# Mutating a minibinder against an acetyltransferase

Target acetyltransferase: MDATVGLFPPFTSDFGRSIRFGRNVFINSGCRFQDQGGLTIGDGALIGHNTVIATLNHAMDPARRADLEPAPVVIGKDVWIGSNSTVTPGVTIGDGAVIGAGSVVTRDIPAGTAAVGSPARVVREVLPG

Starting minibinder: MKIEDIEIYVEGNSVLAVLEVDGDPVFASFILDDSDDDDSPVEVYDKKKNEPLIVDGVPKGKVLRNDKRLVRAIRRAVEKYLKEVEERQ

Structure prediction before any mutation:
């Protein structure tokens, strides 16, 4: 893990070996990252308290519910994820995006946009033009 | 301190406020709480610096604006917005 990563306890991950951290990443306390499906966190990302990132799905067929389906999560550069948010498997959050506190991100968020809610909806661009 | 151009976005209990503080663009975000006097932390993000500001006891990023007046102004603006929306219904 790069020495520029600020990681505030308590923090839990399932194995910790499948997270790629960029430089100058800040992860506030209480975060729980399920990393077995792959997790990339870009340079300068800021992740607020108590944020959950999931990277595994269970099979939709009840007879196969125990099967795990990996779906990597990518957090872009300079992304801000507000506290108490959830990122579901397979989501890419584009560079510079802002996720409001208490959001559940179930779909990709375009670079340079702000999204809020459960499910998170894009409400504006972070910077005009 | 001069606060201008407050835009409020609310989806469920998630609030995003977009404003200018002394000409600097700022995002603020928090979760609405039914019992809230000051229980929900307000996170403030300086768009120019890409850094959180410390609000309501939330641990800090690299650069801080420790101004409780800003937080109160944002909360009041959100409360006013929600009251106006309710009264239109």
């Amino acid at each position: 893990m790069d020495a520029t990563v600020g990681l505030f306890p308590p923090f839990t991950s399932d194995f910790g070996r499948s997270i790629r951290f960029g430089r100058n990443v800040f992860i506030n306390s209480g975060c729980r990252f399920q990393d077995q499906g792959g997790l990339t966190i870009g340079d300068g990302a800021l992740i607020g308290h108590n944020t959950v990132i999931a990277t595994l799905n269970h099979a939709m067929d009840p007879a196969r519910r125990a099967d795990l389906e990996p779906a990597p999560v990518v957090i872009g550069k300079d992304v801000w994820i507000g506290s108490n948010s959830t990122v579901t498997p397979g989501v890419t959050i584009g560079d510079g995006a802002v996720i409001g506190a208490g959001s559940v991100v179930t779909r990709d968020i375009p670079a340079g946009t702000a999204a809020v809610g459960s499910p998170a909806r894009v409400v504006r661009e972070v910077l005009p033009g | 301190m001069k606060i201008e151009d407050i835009e409020i976005y609310v989806e469920g209990n998630s609030v995003l406020a977009v404003l200018e503080v002394d000409g600097d663009p700022v995002f603020a975000s928090f979760i609405l709480d039914d019992s809230d006097d000051d229980d929900s932390p307000v996170e403030v993000y300086d768009k120019k610096k890409n850094e959180p500001l410390i609000v309501d006891g939330v641990p800090k990023g690299k650069v801080l604006r420790n101004d409780k007046r800003l937080v109160r102004a944002i909360r009041r603006a959100v409360e006013k917005y929600l009251k106006e929306v309710e009264e239109r219904q």

Nothing here was measured; every structure and outcome is a computed prediction.

## Round 1: F30M, E43R, V44F

On binder strand 4, E43 hydrogen-bonded to the side chain and backbone of target S83. Binder F30 and V44 only grazed target A101 and W80, respectively.

The variant scored below the starting design and had no reliable pose. Arginine may have been unable to replace glutamate as a hydrogen-bond acceptor.

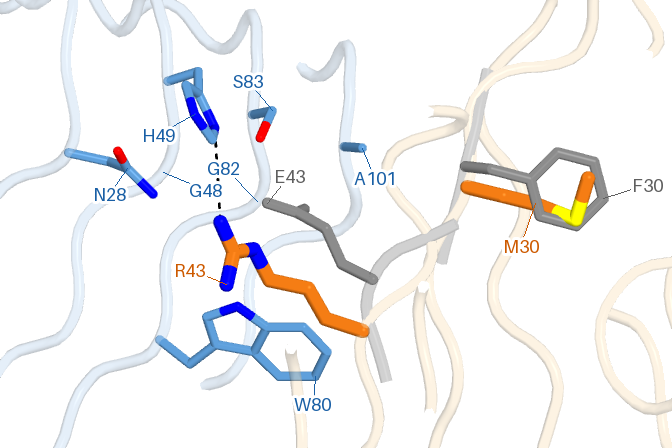
E43R and F30M near target W80, S83 and A101, with old side chains gray, new ones orange and target residues blue. Each close-up shows one of several predicted models, with close polar atoms joined by dashes; the text follows the consensus of the predictions, so the two can differ.

## Round 2: Y9L, F27I, E43Y

Binder Y9, on strand 1, lay against target V123 and R124, while F27, on strand 3, covered target W80, V98 and V126. E43 held target S83.

These mutations were predicted to impair binding. The pose was uncertain, and any of the three disturbed patches could have been responsible.

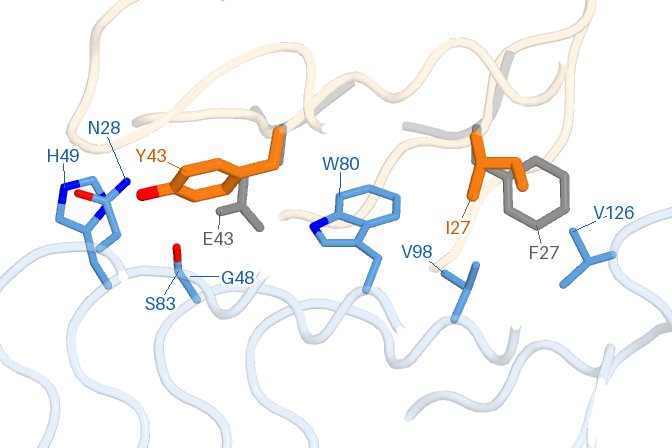
E43Y and F27I, overlaid on the earlier pose near target W80, S83 and V98.

## Round 3: S14N, I31V, V85E

S14, on binder strand 2, hydrogen-bonded to the backbone of target A101. I31, on strand 3, touched target N84, A101 and G102; helical V85 had no stable contact.

The variant came out ahead in the prediction and became the incumbent. In a shifted pose, N14 bonded to the backbone of target G102 and touched G117, while V31 only brushed target A101 and G102. Asparagine's longer reach may have helped, though it was not tested alone.

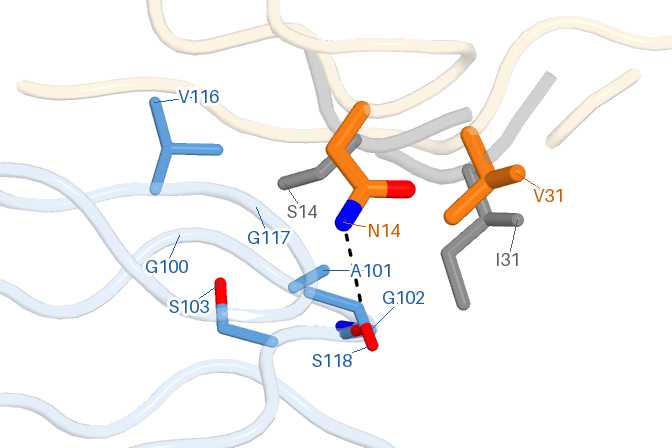
S14N and I31V beside target A101, G102 and G117.

## Round 4: F27A, D38E, D67A

Binder F27 rested on target W80, V98 and V126. Neither loop residue D38 nor helical D67 consistently touched the target.

The combination was predicted to strengthen binding greatly, and all three mutations were carried forward. A27 still touched target W80. Binder K47 gained a backbone hydrogen bond to target G96 and contact with V98, and binder P52 reached target L46. Removing the bulky ring plausibly let these neighbors settle closer.

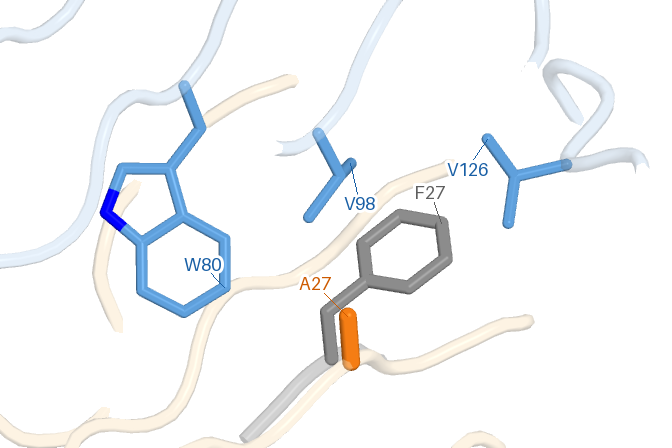
F27A facing target W80, V98 and V126.

## Round 5: Y9E, E20R, K62D

Binder Y9 leaned on target V123 and R124; E20 on strand 2 and K62 in a loop had no lasting contacts.

This design scored far below the incumbent, with no dependable pose. Glutamate could in principle pair with R124, but probably could not replace the ring's packing.

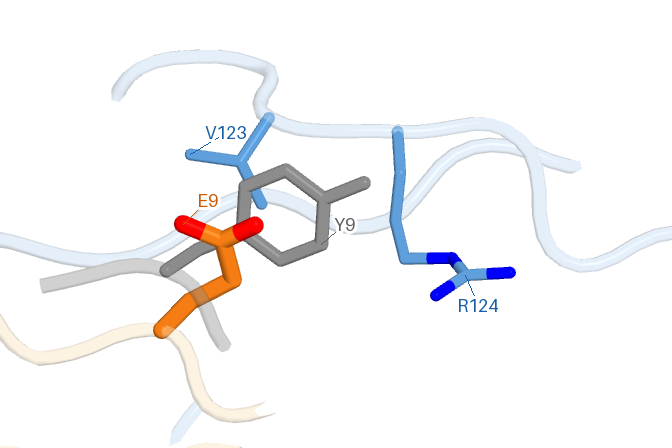
Y9E beside target V123 and R124.

## Round 6: V18Q, P25Q, K47S

Binder strand residues V18 and P25 touched target R124 and G129, respectively. Loop residue K47 bonded to the backbone of target G96 and lay across V98 and V126.

Predicted binding weakened sharply, and no convincing complex emerged. Serine was likely too short to replace lysine, and the glutamines may have disrupted nonpolar packing.

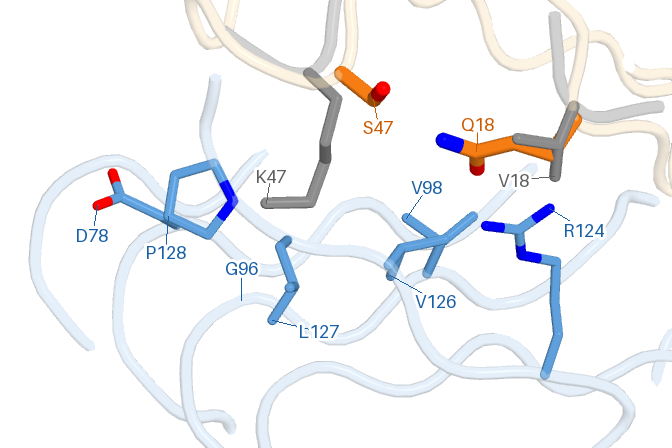
K47S and V18Q, overlaid on the earlier pose near target G96, V98, R124 and V126.

## Round 7: E7S, Y9N, V31K

On binder strand 1, E7 formed a salt bridge with target R124, and Y9 covered target V123 and R124. V31 sat against target A101.

The variant came out far behind in the prediction and could not be placed reliably. Removing both a charge partner and a ring from R124 was one possible cause.

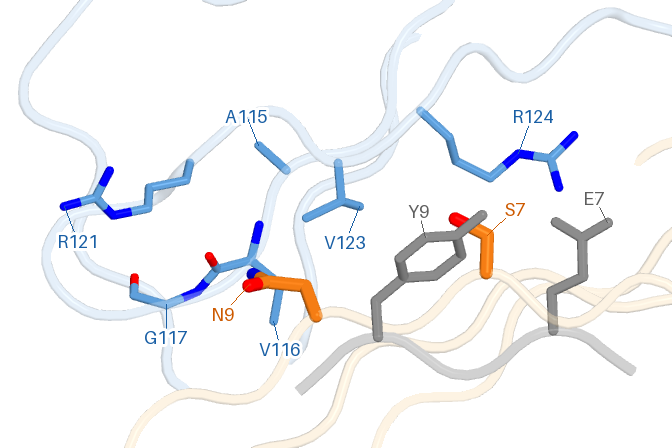
Y9N and E7S, overlaid on the earlier pose near target V123 and R124.

## Round 8: L16Y, A27I, E43N

L16, on binder strand 2, touched target V116. Binder A27 and E43 met target W80, with E43 also bonding to target S83.

Together the mutations were predicted to impair binding severely, leaving the pose unresolved. Extra bulk at 16 and 27 may have held the sheets apart, and asparagine may have fallen short of S83.

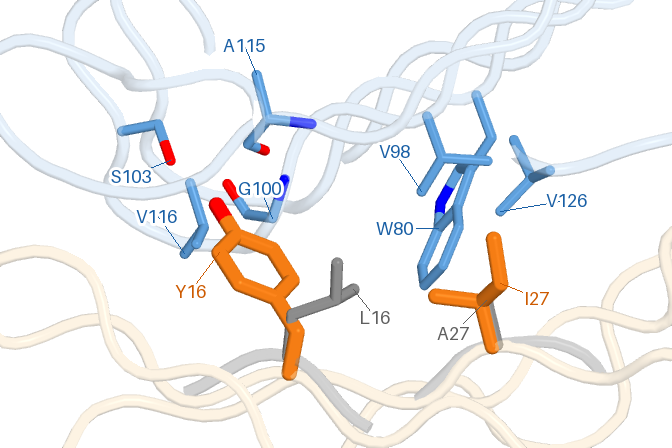
L16Y and A27I, overlaid on the earlier pose near target W80 and V116.

## Round 9: S29D

S29, on binder strand 3, nestled against target G100 and hydrogen-bonded to the backbone of A101.

This single mutation scored far below the incumbent and gave no trustworthy pose. A spot so close to the target backbone probably suited a small hydroxyl better than a carboxylate, which is costly to strip of water.

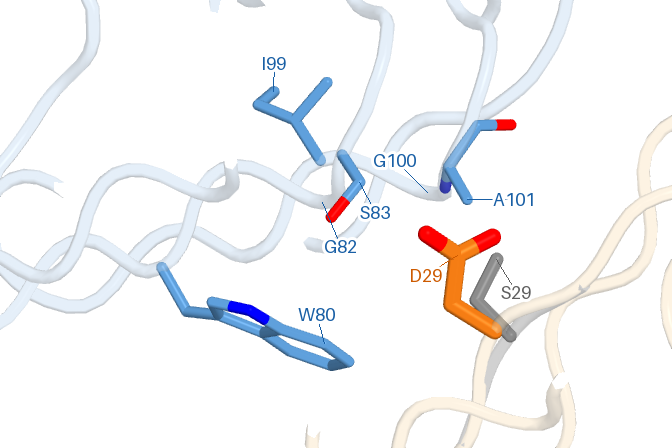
S29D, overlaid on the earlier pose near target G100 and A101.

## Round 10: V15I, L16F, Y45V

Binder L16 pressed on target V116, which V15 only skimmed. Y45, on strand 4, covered target L46 and W80.

The prediction put this variant far behind, without a settled pose. Valine likely could not span the tyrosine's patch, and phenylalanine may have crowded V116.

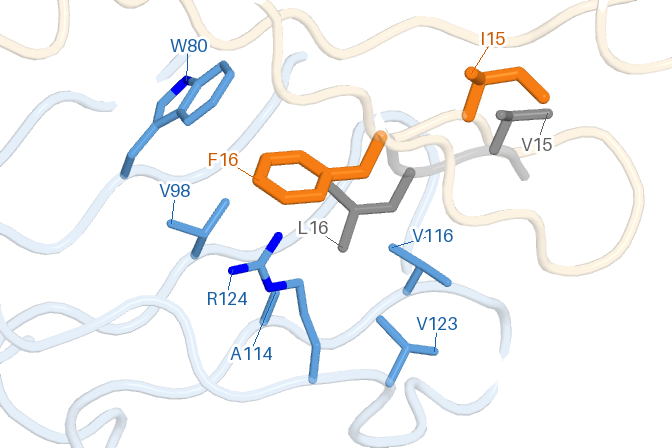
L16F and V15I near target A114 and V116.

## Round 11: E7Q, A28V, V31Y

Binder E7 paired with target R124. On strand 3, A28 grazed target W80 and V31 touched target A101.

Binding was predicted to weaken greatly, and the binder's placement was uncertain. Neutral glutamine could not retain the salt bridge, and tyrosine may have been too large beside A101.

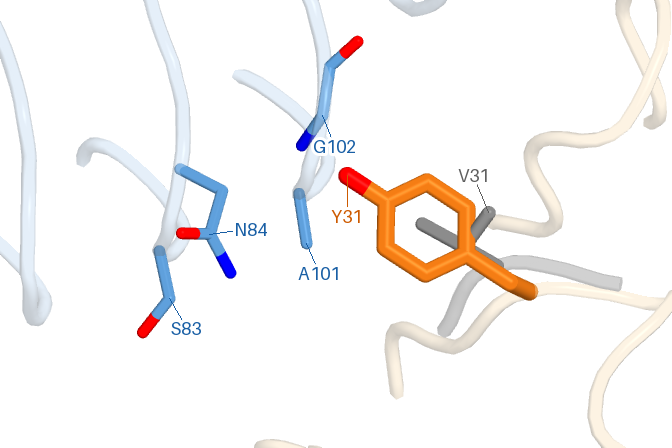
V31Y near target N84, A101 and G102.

## Round 12: V18F, Y45R, K47F

Binder V18 touched target R124, and Y45 covered target L46 and W80. K47 bonded to the backbone of target G96 while contacting V98 and V126.

The variant scored below the incumbent. F18 added contact with target A114 and F47 with target W80, but the G96 bond vanished and R45 lost target L46. Binder A27 also left W80, among other losses. The added aromatic packing apparently did not compensate.

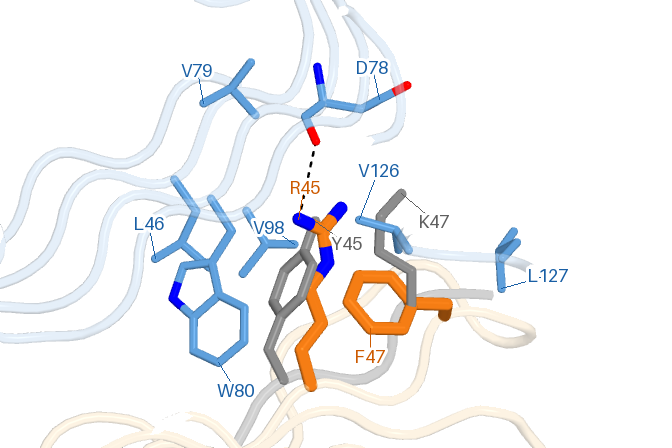
K47F and Y45R near target L46, W80, V98 and V126.

## Round 13: D37L

D37 lay in a binder loop with no persistent target contact.

Predicted binding was essentially unchanged, so the incumbent stayed. Leucine found no partner either, suggesting that this position mattered little to the interface.

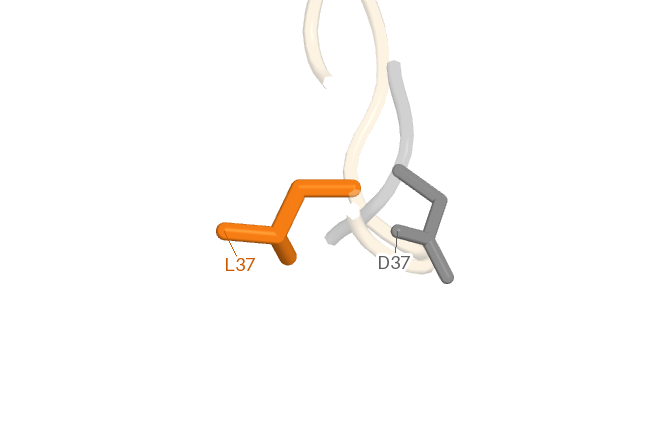
D37L, with the old binder overlaid on the new pose and no target residue close enough to draw.

## Round 14: Y9Q, E11R, D56R

Binder Y9 met target V123 and R124. Its strand neighbor E11 touched target V116 and formed a salt bridge with R121. Loop residue D56 hydrogen-bonded to target H49.

This set came out far behind in the prediction, lacking a credible pose. Repulsion between R11 and target R121 may have compounded the loss of the ring.

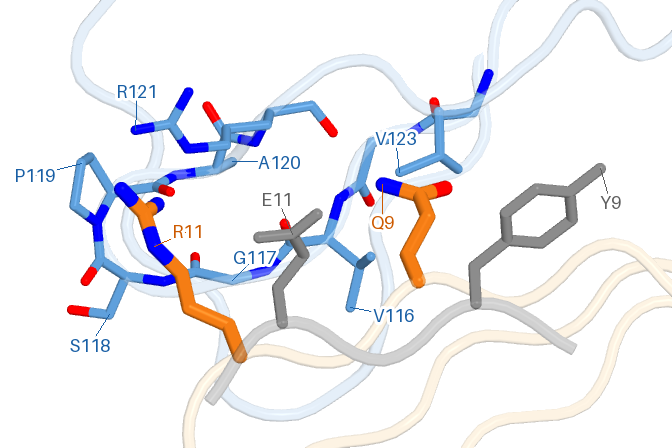
E11R and Y9Q, overlaid on the earlier pose near target V116, R121 and V123.

## Round 15: Y9G

This mutation removed the binder side chain that lay across target V123 and R124.

It was predicted to impair binding heavily. G9 made only glancing contact with target V116, V123 and R124. Binder V31 lost target A101, although L16 gained target A114 and N50 bonded to target D78. The isolated change suggested that the ring's packing mattered, consistent with the earlier replacements of Y9.

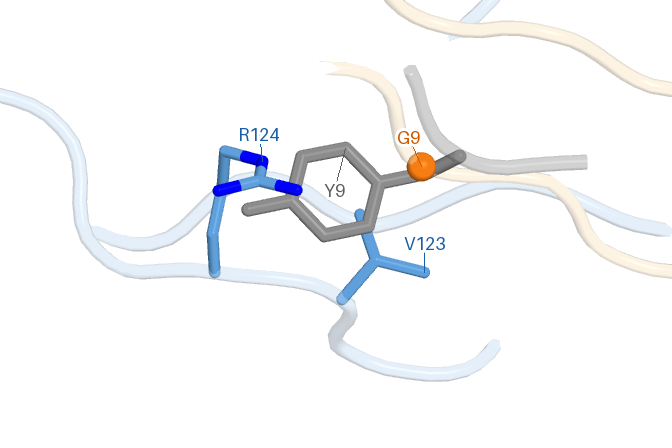
Y9G opposite target V123 and R124.

## Round 16: P52L

P52, on binder strand 5, touched only L46 on the target.

The mutation was predicted to improve binding greatly, giving a new incumbent. L52 reached target F26, L46 and W80. Binder Y45 gained target V98 as K47 lost it, and N50 hydrogen-bonded to target D78 and the G44 backbone. Leucine probably filled this hydrophobic patch better, and removing proline may have relaxed the strand.

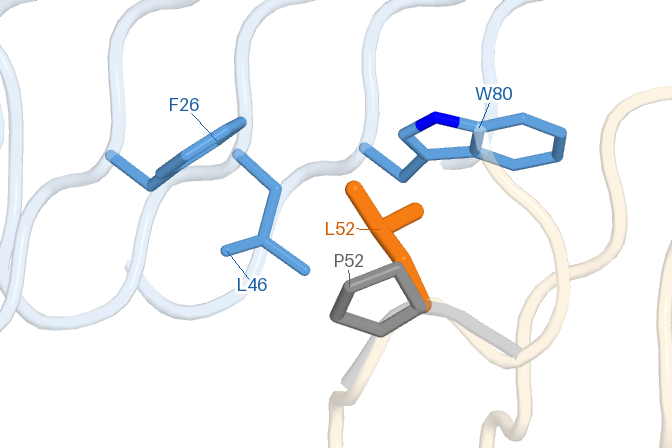
P52L beside target F26, L46 and W80.

## Round 17: N14V, L16M, L52V

Binder N14 bonded to the backbone of target G102 and touched G117. L16 met target V116, and L52 spanned target F26, L46 and W80.

The variant scored far below the incumbent, with no clear pose. Valine could not supply asparagine's side-chain hydrogen bond and was perhaps too short at 52.

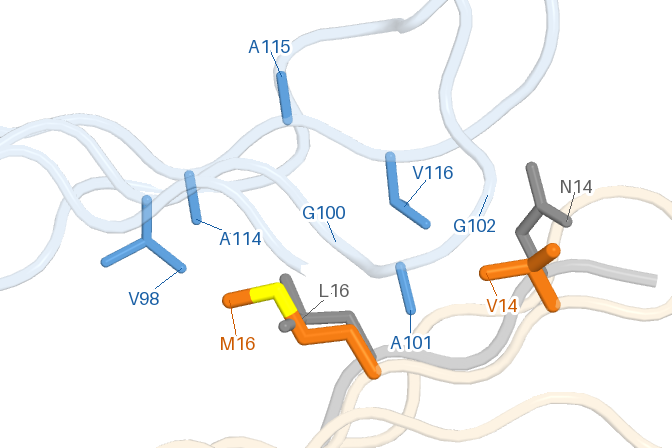
N14V and L16M, overlaid on the earlier pose near target G102 and V116.

## The resulting design

The best design came from round 16 and carried S14N, F27A, I31V, D38E, P52L, D67A and V85E. It scored far above the start, with a confidently predicted interface.

Final sequence: MKIEDIEIYVEGNNVLAVLEVDGDPVAASFVLDDSDDEDSPVEVYDKKKNELLIVDGVPKGKVLRNAKRLVRAIRRAVEKYLKEEEERQ

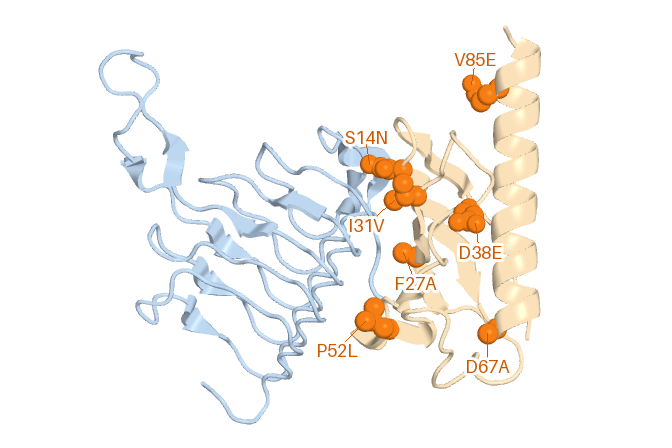
The final complex, with the target pale blue, the binder pale orange and side chains that differ from the start as orange spheres.

## What this target wants from a binder

The predictions favored a binder sheet with large side chains in some places and small ones in others. Single mutations gave the clearest evidence: tyrosine at 9 over target V123 and R124, small neutral serine at 29 against target G100 and A101, and leucine at 52 on target F26, L46 and W80.

Combined mutations suggested the rest less firmly. Packing favored alanine at 27 and tyrosine at 45 beside target W80, with modest aliphatic residues at 16, 18 and 31. Glutamates at 7 and 11 complemented target R124 and R121. Binder N14, E43, K47, N50 and D56 supplied hydrogen bonds to target G102, S83, G96, D78 and H49, respectively.

The predictions disfavored removing the ring at 9 or placing an acid at 29. More tentatively, they argued against adding bulk at 16, 27 or 31, shortening the side chains at 45 or 52, and giving up salt bridges or hydrogen bonds.